Interviewer: The target is a formyltransferase domain-containing protein from Campylobacter, possibly just one domain of it.

Target sequence: MNEVKEIFVSIGRDDINESMGSLLSCGVIDSMDIMALVSAIENRYKKSLDAQFITRDSFESFEAIKDMIDRAFGS

Starting nanobody: QLQLVESGGGLVQAGGSMRLSCAASGSIGDAAMGWHRQAPGKQRELVAAIHGDGTYYDDSVKGRFTISRDNTKNTVYLQMNSLKVEDTAVYYCARFEFVGDGLESYWGQGTQVTVSS

The predicted pose of the binder on its target:
């Protein structure tokens, strides 16, 4: 989960931590944050994140984001 | 079907300024809109974004670039000041929105910005 925290910090959201859930559904993050997160993830892993993996559920928690990265990039 | 058309790119000397425009074929409302760029041999990267009252800037452009929008013209702007050679890239306008559970993304065809020394 440390890598997901680093990604949030890289987009200026050091206020978000792994104990939080419902990030997108409760408005803690929004579509602009998603745009920035996708860019940061792609640059960190040097791979394109296919839109099929980018769903609301994928961004609701650190665990969901990590699972999305694993599914998209095979790690 | 929403279309995004970028304009305003071209050749500019380092230290100069340029404004990009992104005209949408329909209402942009409160959608998350962004400017990305891709330099040759590099991955596309988000440069600036706007959503509601919020803005985001990549650290490499903070203080030099300003994103804004005019909802009456369905247009998003990127004002680029103090341009550097490393700002040379194709600049893409994008819109991100969730439709149901899935992300819909819309991209323009891009406008070339070339910064010469």
């Amino acid at each position: 989960m440390n890598e997901v925290k680093e990604i949030f910090v890289s987009i200026g959201r050091d206020d978000i931590n792994e104990s939080m859930g419902s990030l997108l559904s409760c408005g803690v993050i929004d579509s602009m944050d998603i745009m920035a997160l996708v860019s940061a993830i792609e640059n960190r892993y040097k791979k394109s994140l296919d839109a099929q993996f980018i769903t609301r559920d994928s961004f609701e928690s650190f665990e969901a984001i990590k699972d999305m990265i694993d599914r998209a990039f095979g790690s | 079907q929403l279309q995004l058309v970028e304009s305003g790119g071209g050749l500019v000397q380092a230290g100069g300024s340029m404004r990009l425009s992104c005209a949408a074929s329909g209402s942009i409302g409160d959608a998350a809109m962004g400017w990305h760029r891709q330099a040759p041999g590099k991955q596309r990267e988000l440069v600036a974004a706007i959503h509601g009252d919020g803005t985001y800037y990549d650290d490499s452009v903070k203080g030099r670039f300003t994103i804004s929008r005019d909802n009456t013209k369905n247009t998003v702007y990127l004002q680029m000041n103090s341009l550097k050679v490393e700002d040379t890239a194709v600049y893409y306008c994008a819109r991100f929105e969730f439709v149901g559970d899935g992300l819909e993304s819309y991209w323009g065809q891009g406008t070339q910005v070339t910064v010469s020394s």

Designer: Every structure and binding outcome here is predicted, and nothing is measured.

Interviewer: Numbering each chain sequentially, the first candidate changes nanobody glycine 34 to phenylalanine, histidine 51 to leucine and glycine 54 to isoleucine. His51 hydrogen-bonds to target Asp30, and the glycines graze target methionines. Is this affinity-enhancing, affinity-reducing or neutral?

Designer: Strongly affinity-reducing, by prediction. All three new side chains meet target Met32, but hydrogen bonds to target Asp30 and Ser39 disappear, perhaps partly through crowding. The starting design remains the baseline.

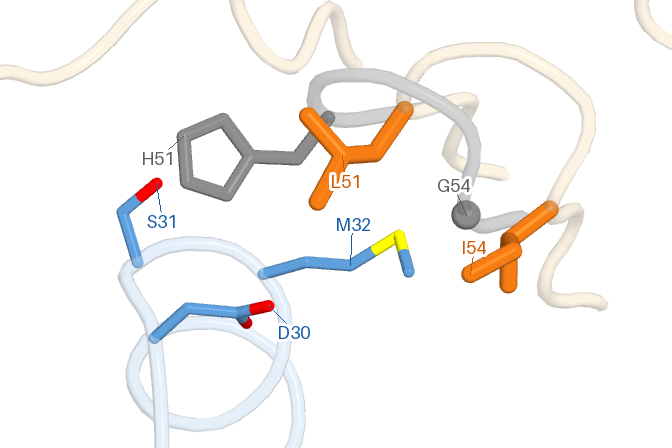
Histidine 51 to leucine and glycine 54 to isoleucine near target Asp30 and Met32, with old side chains gray, new ones orange and target residues blue. Throughout, dashed lines are the polar contacts of just the one model drawn; only those that persist from model to model count as bonds in the text.

Interviewer: Take methionine 33 to leucine, tyrosine 56 to isoleucine, phenylalanine 96 to threonine and glycine 100 to valine. Tyr56 touches target Ile11, Met32 and Ala36, Phe96 meets target Met35, and Gly100's backbone bonds to target Arg56. Improvement or regression?

Designer: A large predicted regression. No reliable complex emerges, possibly because two aromatic contacts go at once.

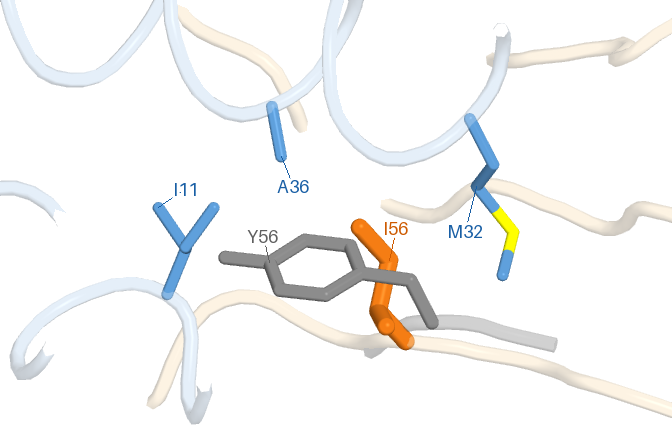
Tyrosine 56 to isoleucine beside target Ile11, Met32 and Ala36.

Interviewer: Consider threonine 55 to valine, phenylalanine 96 to serine, phenylalanine 98 to tyrosine and leucine 103 to isoleucine. In the CDR3 loop, Phe98 lies against target Leu24, Ile34, Thr55 and Arg56, while Leu103 pairs backbones with target Ile54. Stronger or weaker?

Designer: Binding is predicted to weaken greatly. The placement is uncertain, so contacts cannot identify a cause.

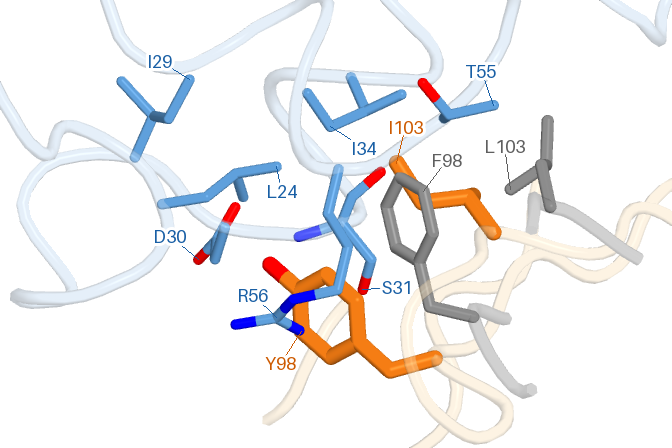
Phenylalanine 98 to tyrosine and leucine 103 to isoleucine near target Leu24 and Ile34.

Interviewer: Now arginine 95 to tryptophan and phenylalanine 98 to valine. Arg95 skims target Met35, and Phe98 covers the patch around target Leu24. Is affinity lost?

Designer: Yes, predicted affinity falls. Trp95 finds no steady partner, Val98 reaches only target Leu24, and nanobody Tyr56 loses its contacts. Valine is probably too small to span the patch.

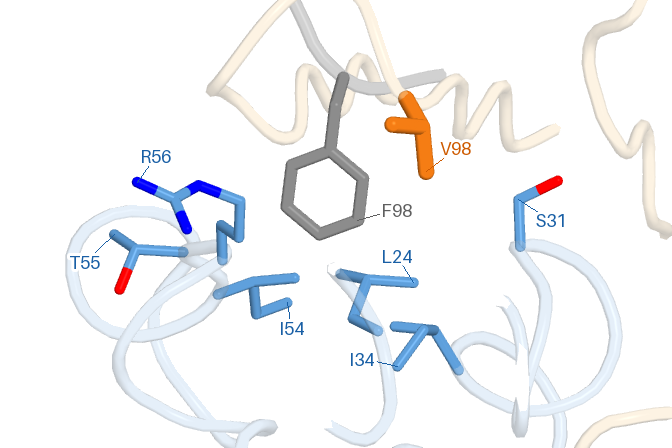
Phenylalanine 98 to valine among target Leu24, Ile34 and Arg56.

Interviewer: What about isoleucine 28 to valine and glycine 102 to phenylalanine? Ile28 has no steady contact, and Gly102 just brushes target Ile54. Better, worse or a tie?

Designer: Better in the prediction, and both substitutions enter the baseline. Phe102 rests against target Thr55, and nanobody Phe96 gains target Val38. The ring plausibly buries more surface, though Val28, still without a partner, could help indirectly.

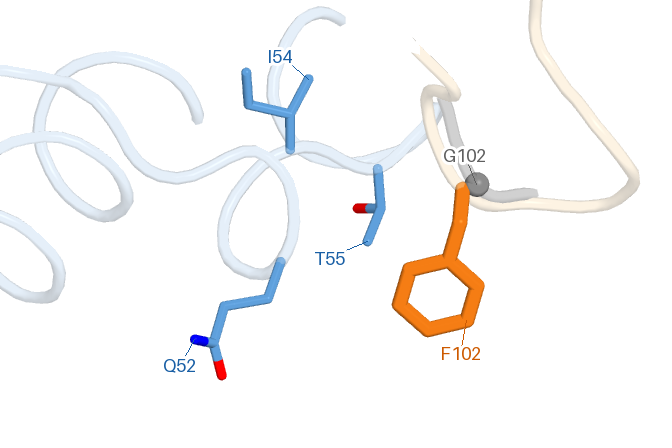
Glycine 102 to phenylalanine beside target Gln52, Ile54 and Thr55.

Interviewer: Next come methionine 33 to arginine, isoleucine 50 to aspartate, threonine 55 to phenylalanine and aspartate 101 to isoleucine. The first three graze target methionines, while Asp101 pairs backbones with target Arg56. How would you classify this candidate?

Designer: As sharply reducing predicted affinity, with no dependable binding arrangement. A charge at the usually inward-facing position 50 may disturb the nanobody's fold.

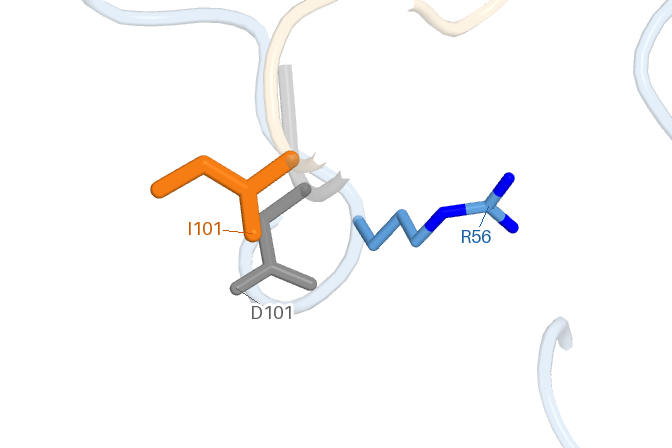
Aspartate 101 to isoleucine beside target Arg56.

Interviewer: And aspartate 101 to phenylalanine with leucine 103 to tyrosine? The originals bond to the target backbone at Arg56 and Ile54. Improvement or regression?

Designer: A large computed regression. Both bonds survive, and Tyr103 adds others to target Ser31 and Met35. Although nanobody Phe96 loses target Val38, the contacts do not explain such a drop.

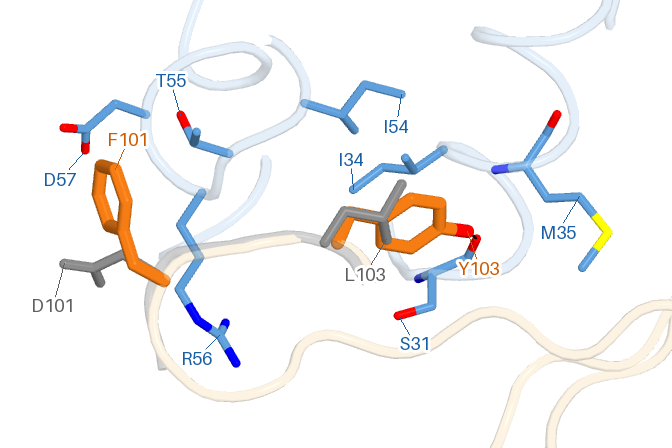
Leucine 103 to tyrosine and aspartate 101 to phenylalanine near target Ser31, Ile54 and Arg56.

Interviewer: Take phenylalanine 96 to tyrosine and phenylalanine 102 to leucine. The first ring touches target Met35 and Val38, the second target Thr55. Does binding strengthen or weaken?

Designer: It is predicted to weaken. Tyr96 keeps only target Met35, Leu102 shifts to target Gln52, and nanobody Asp101 approaches target Asp57. Altered packing and like-charge repulsion may both contribute.

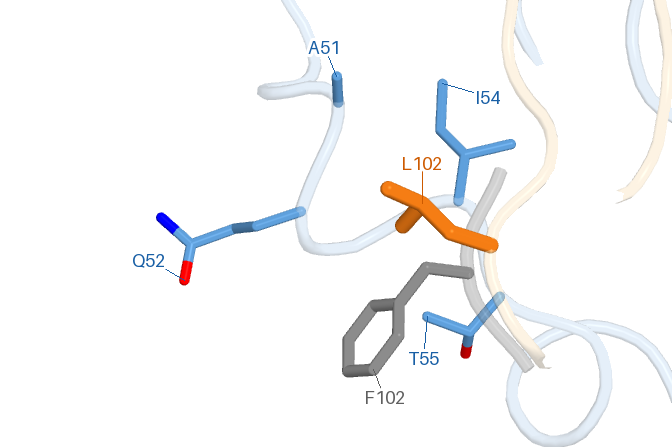
Phenylalanine 102 to leucine near target Gln52 and Thr55.

Interviewer: Now nanobody aspartate 30 to asparagine, histidine 51 to lysine, phenylalanine 98 to tryptophan and glutamate 104 to valine. Neither acid has a steady contact, His51 touches target Asp30 and Met32, and Phe98 covers the target's Leu24 patch. Does affinity drop?

Designer: No, predicted affinity rises, and all four join the baseline. Lys51 retains target Met32, Trp98 spans target Leu24, Ile34 and Arg56, and nanobody Asp101 gains a salt bridge to that arginine. The broader ring may help, as may shedding negative charge against an acidic target, but neither effect is isolated.

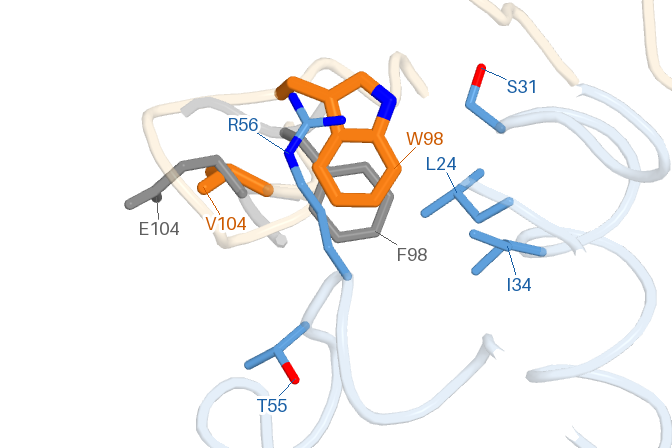
Phenylalanine 98 to tryptophan and glutamate 104 to valine, with target Leu24, Ile34 and Arg56.

Interviewer: Consider glycine 54 to serine, phenylalanine 96 to isoleucine and phenylalanine 102 to tyrosine. Gly54 skims target Met32, Phe96 meets target Met35, and Phe102 touches target Gln52 and Thr55. Better, worse or tied?

Designer: Far worse, as modelled. Ser54 and Ile96 contact the methionines, but Tyr102 loses target Gln52 and the salt bridge breaks, suggesting that CDR3 shifts.

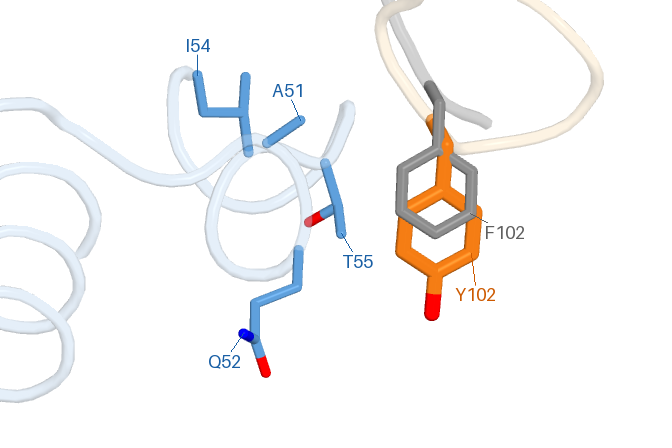
Phenylalanine 102 to tyrosine beside target Gln52 and Thr55.

Interviewer: Next are lysine 51 to arginine, phenylalanine 96 to aspartate and phenylalanine 102 to proline, replacing contacts with target Met32, Met35, Gln52 and Thr55. Enhancing, reducing or neutral?

Designer: Expected affinity is greatly reduced. Arg51 forms a salt bridge with target Asp30, but nanobody Asp101 loses its backbone bond to target Arg56. Proline may distort the loop, and aspartate probably suits target Met35 poorly.

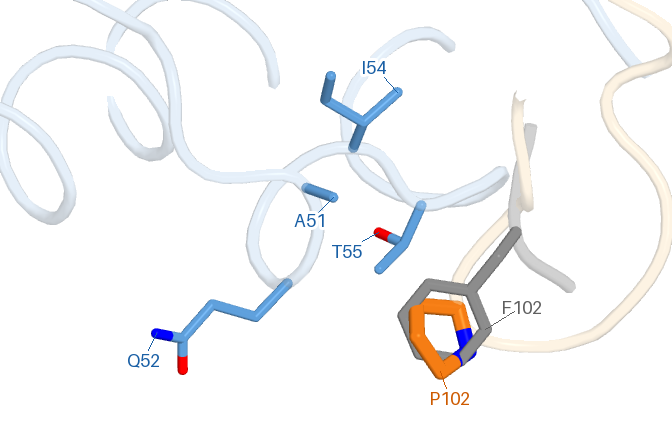
Phenylalanine 102 to proline near target Gln52 and Thr55.

Interviewer: What of glycine 54 to serine with aspartate 101 to glycine? Gly54 brushes target Met32, and Asp101 holds target Arg56 by backbone and side chain. Improvement or regression?

Designer: A large predicted regression. Ser54 adds little contact, while Gly101 keeps the backbone bond without the salt bridge. The lost charge and a looser loop are plausible causes, though serine may share responsibility.

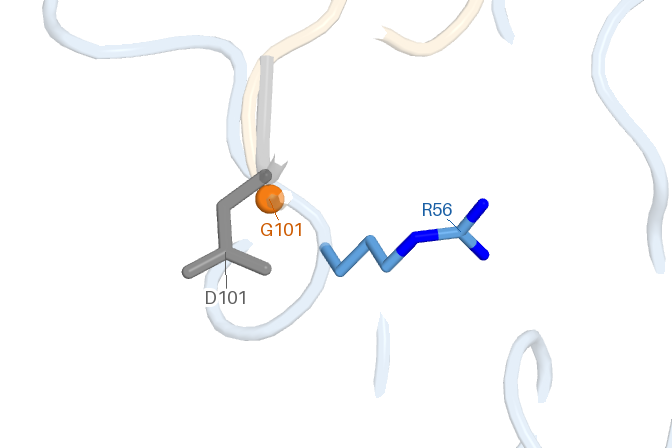
Aspartate 101 to glycine beside target Arg56.

Interviewer: Take glycine 34 to asparagine and glycine 100 to alanine. Gly34 grazes target Met35, and Gly100's backbone bonds to target Arg56. Stronger or weaker?

Designer: Predicted binding is much weaker, with no convincing placement. Either site may need glycine's small size or backbone freedom.

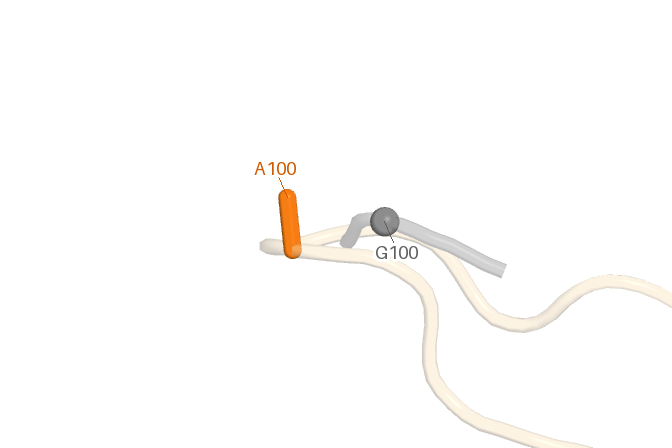
Glycine 100 to alanine, with no target residue close enough to draw.

Interviewer: Now arginine 95 to leucine, phenylalanine 96 to arginine and serine 105 to alanine. Only Phe96 has a steady partner, target Met35. Is affinity lost?

Designer: No, a gain is predicted, and all three enter the baseline. Arg96 keeps target Met35, Leu95 brushes it, Ala105 stays clear, and nanobody Trp98 adds target Thr55. Arginine's long hydrocarbon stem may stand in for the ring, but these small changes do not clearly explain the gain.

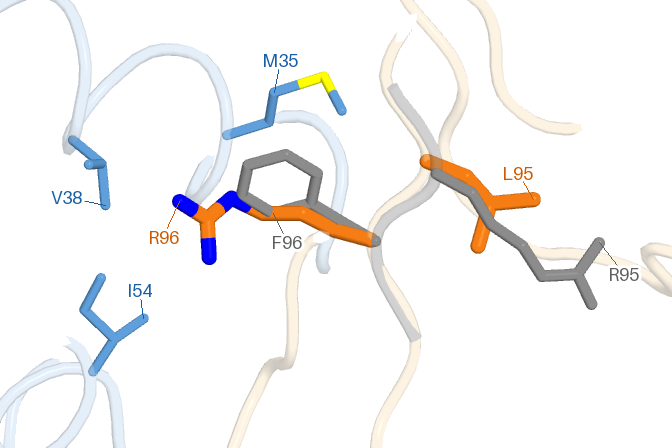
Phenylalanine 96 to arginine and arginine 95 to leucine near target Met35 and Val38.

Interviewer: Consider methionine 33 to glutamine, lysine 51 to proline and phenylalanine 102 to leucine. Met33 skims target Met35, Lys51 meets target Met32, and Phe102 covers target Gln52 and Thr55. Better, worse or a tie?

Designer: Far worse by prediction, without a trustworthy complex. Proline might disrupt the CDR2 backbone.

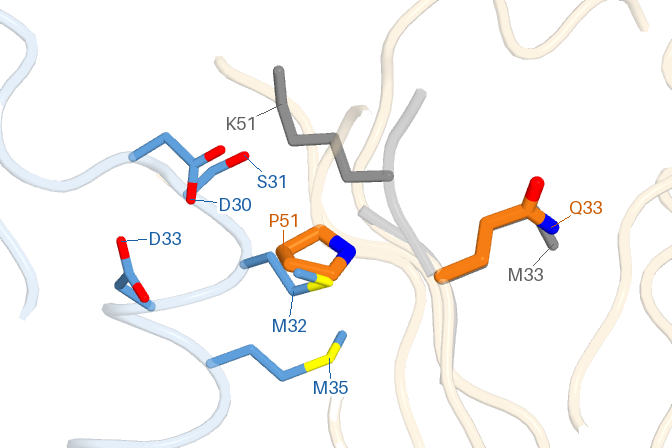
Lysine 51 to proline and methionine 33 to glutamine, overlaid on the baseline's pose near target Met32 and Met35.

Interviewer: How would you classify alanine 32 to leucine, threonine 55 to proline and tyrosine 56 to lysine? Ala32 touches target Ser31 and Met32, nanobody Thr55 grazes that methionine, and Tyr56 meets target Ile11 and Ala36.

Designer: As strongly reducing predicted affinity. No clear arrangement emerges, and crowding, backbone strain or the missing ring could each be responsible.

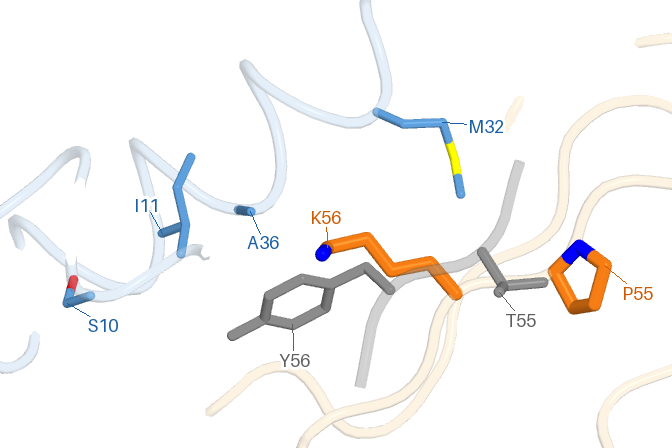
Tyrosine 56 to lysine and threonine 55 to proline near target Ile11, Met32 and Ala36.

Interviewer: And arginine 96 to phenylalanine with tryptophan 98 to leucine? Arg96 touches target Met35, and Trp98 spans target Leu24, Ile34, Thr55 and Arg56. Improvement or regression?

Designer: A large modelled regression. Phe96 keeps target Met35, but Leu98 reaches only target Leu24. Since earlier baselines carry Phe96, losing tryptophan is the likelier cause.

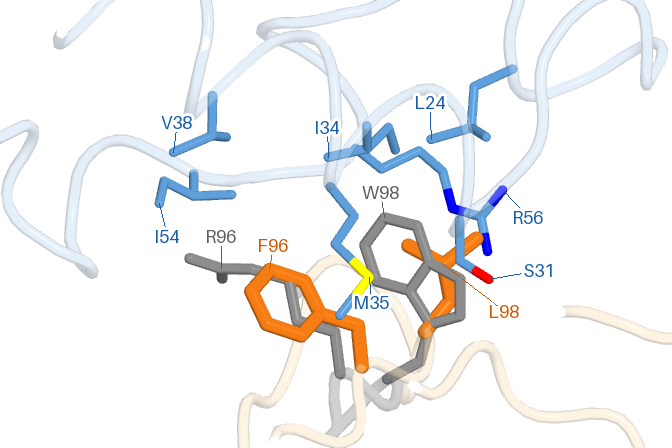
Tryptophan 98 to leucine and arginine 96 to phenylalanine near target Leu24, Ile34 and Met35.

Interviewer: Take arginine 96 to glycine, tryptophan 98 to valine and leucine 103 to valine. The first two have those same partners, and Leu103 contacts target Ser31, Ile34 and Ile54. Does binding strengthen or weaken?

Designer: It is expected to weaken severely, and the nanobody cannot be placed reliably. Shrinking three contact residues probably removes too much surface.

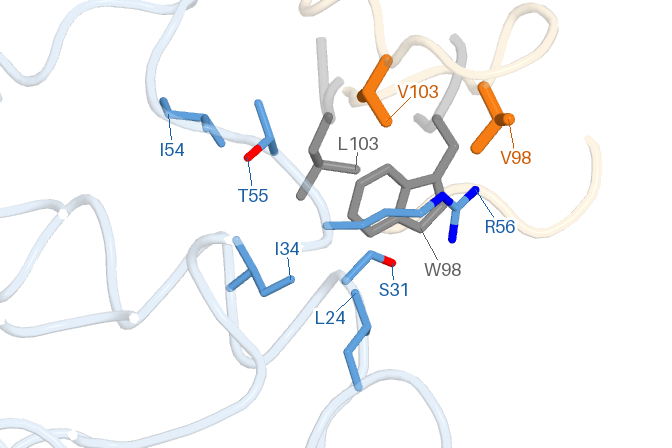
Leucine 103 to valine and tryptophan 98 to valine, overlaid on the baseline's pose near target Leu24, Ile34 and Ile54.

Interviewer: Now glycine 54 to leucine, leucine 95 to methionine, tryptophan 98 to threonine and aspartate 101 to threonine. The first two graze target methionines, Trp98 covers its patch, and Asp101 pairs with target Arg56. Does affinity drop?

Designer: Yes, predicted affinity falls steeply. Thr98 touches only target Arg56, and Thr101 cannot keep the salt bridge. Those losses probably outweigh a new bridge between nanobody Lys51 and target Asp30.

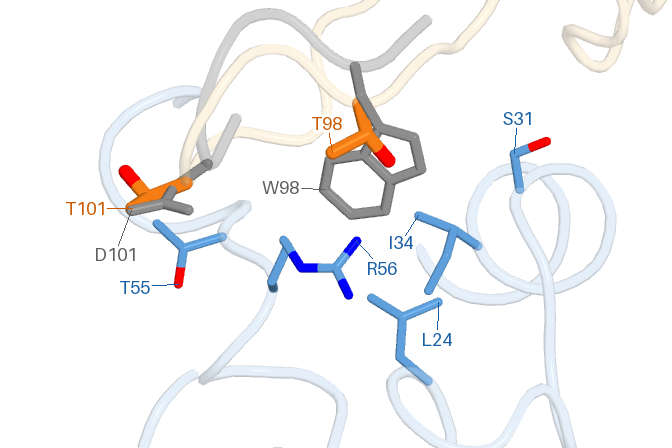
Tryptophan 98 to threonine and aspartate 101 to threonine near target Leu24, Ile34 and Arg56.

Interviewer: Which design is best overall?

Designer: The current baseline, predicted to be far better than the start. It carries Val28, Asn30, Lys51, Leu95, Arg96, Trp98, Phe102, Val104 and Ala105.

Final sequence: QLQLVESGGGLVQAGGSMRLSCAASGSVGNAAMGWHRQAPGKQRELVAAIKGDGTYYDDSVKGRFTISRDNTKNTVYLQMNSLKVEDTAVYYCALREWVGDFLVAYWGQGTQVTVSS

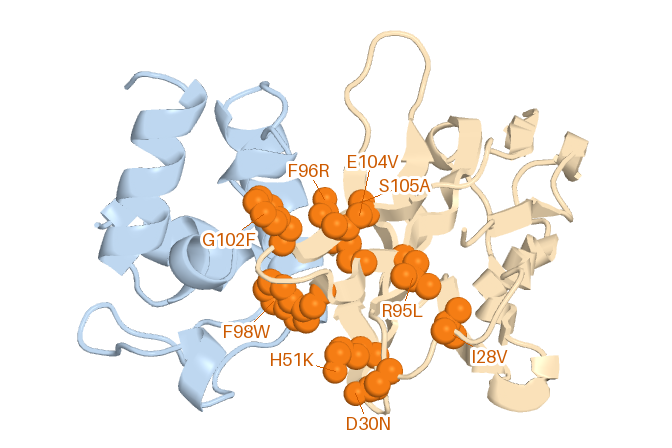
The final complex, with the target pale blue, the nanobody pale orange and the substituted side chains as orange spheres.

Interviewer: What does this target want from a binder?

Designer: In CDR3, the predictions favor a broad aromatic at 98 over target Leu24, Ile34, Thr55 and Arg56, and phenylalanine at 102 against target Gln52 and Thr55. They favor Asp101 and Leu103 pairing backbones with target Arg56 and Ile54, with the aspartate also forming a salt bridge. Arginine or phenylalanine at 96 covers target Met35.

Elsewhere, nanobody Ala32, Ala49 and Lys51 surround target Met32, while Leu46 and Tyr56 offer nonpolar surface around target Ala36. Framework Gln43, Arg44 and Leu46 add hydrogen bonds.

The predictions disfavor shrinking position 98, replacing Tyr56 or Asp101, adding loop prolines, or enlarging glycines 34, 54 and 100. Every candidate combines substitutions, so each preference remains an inference.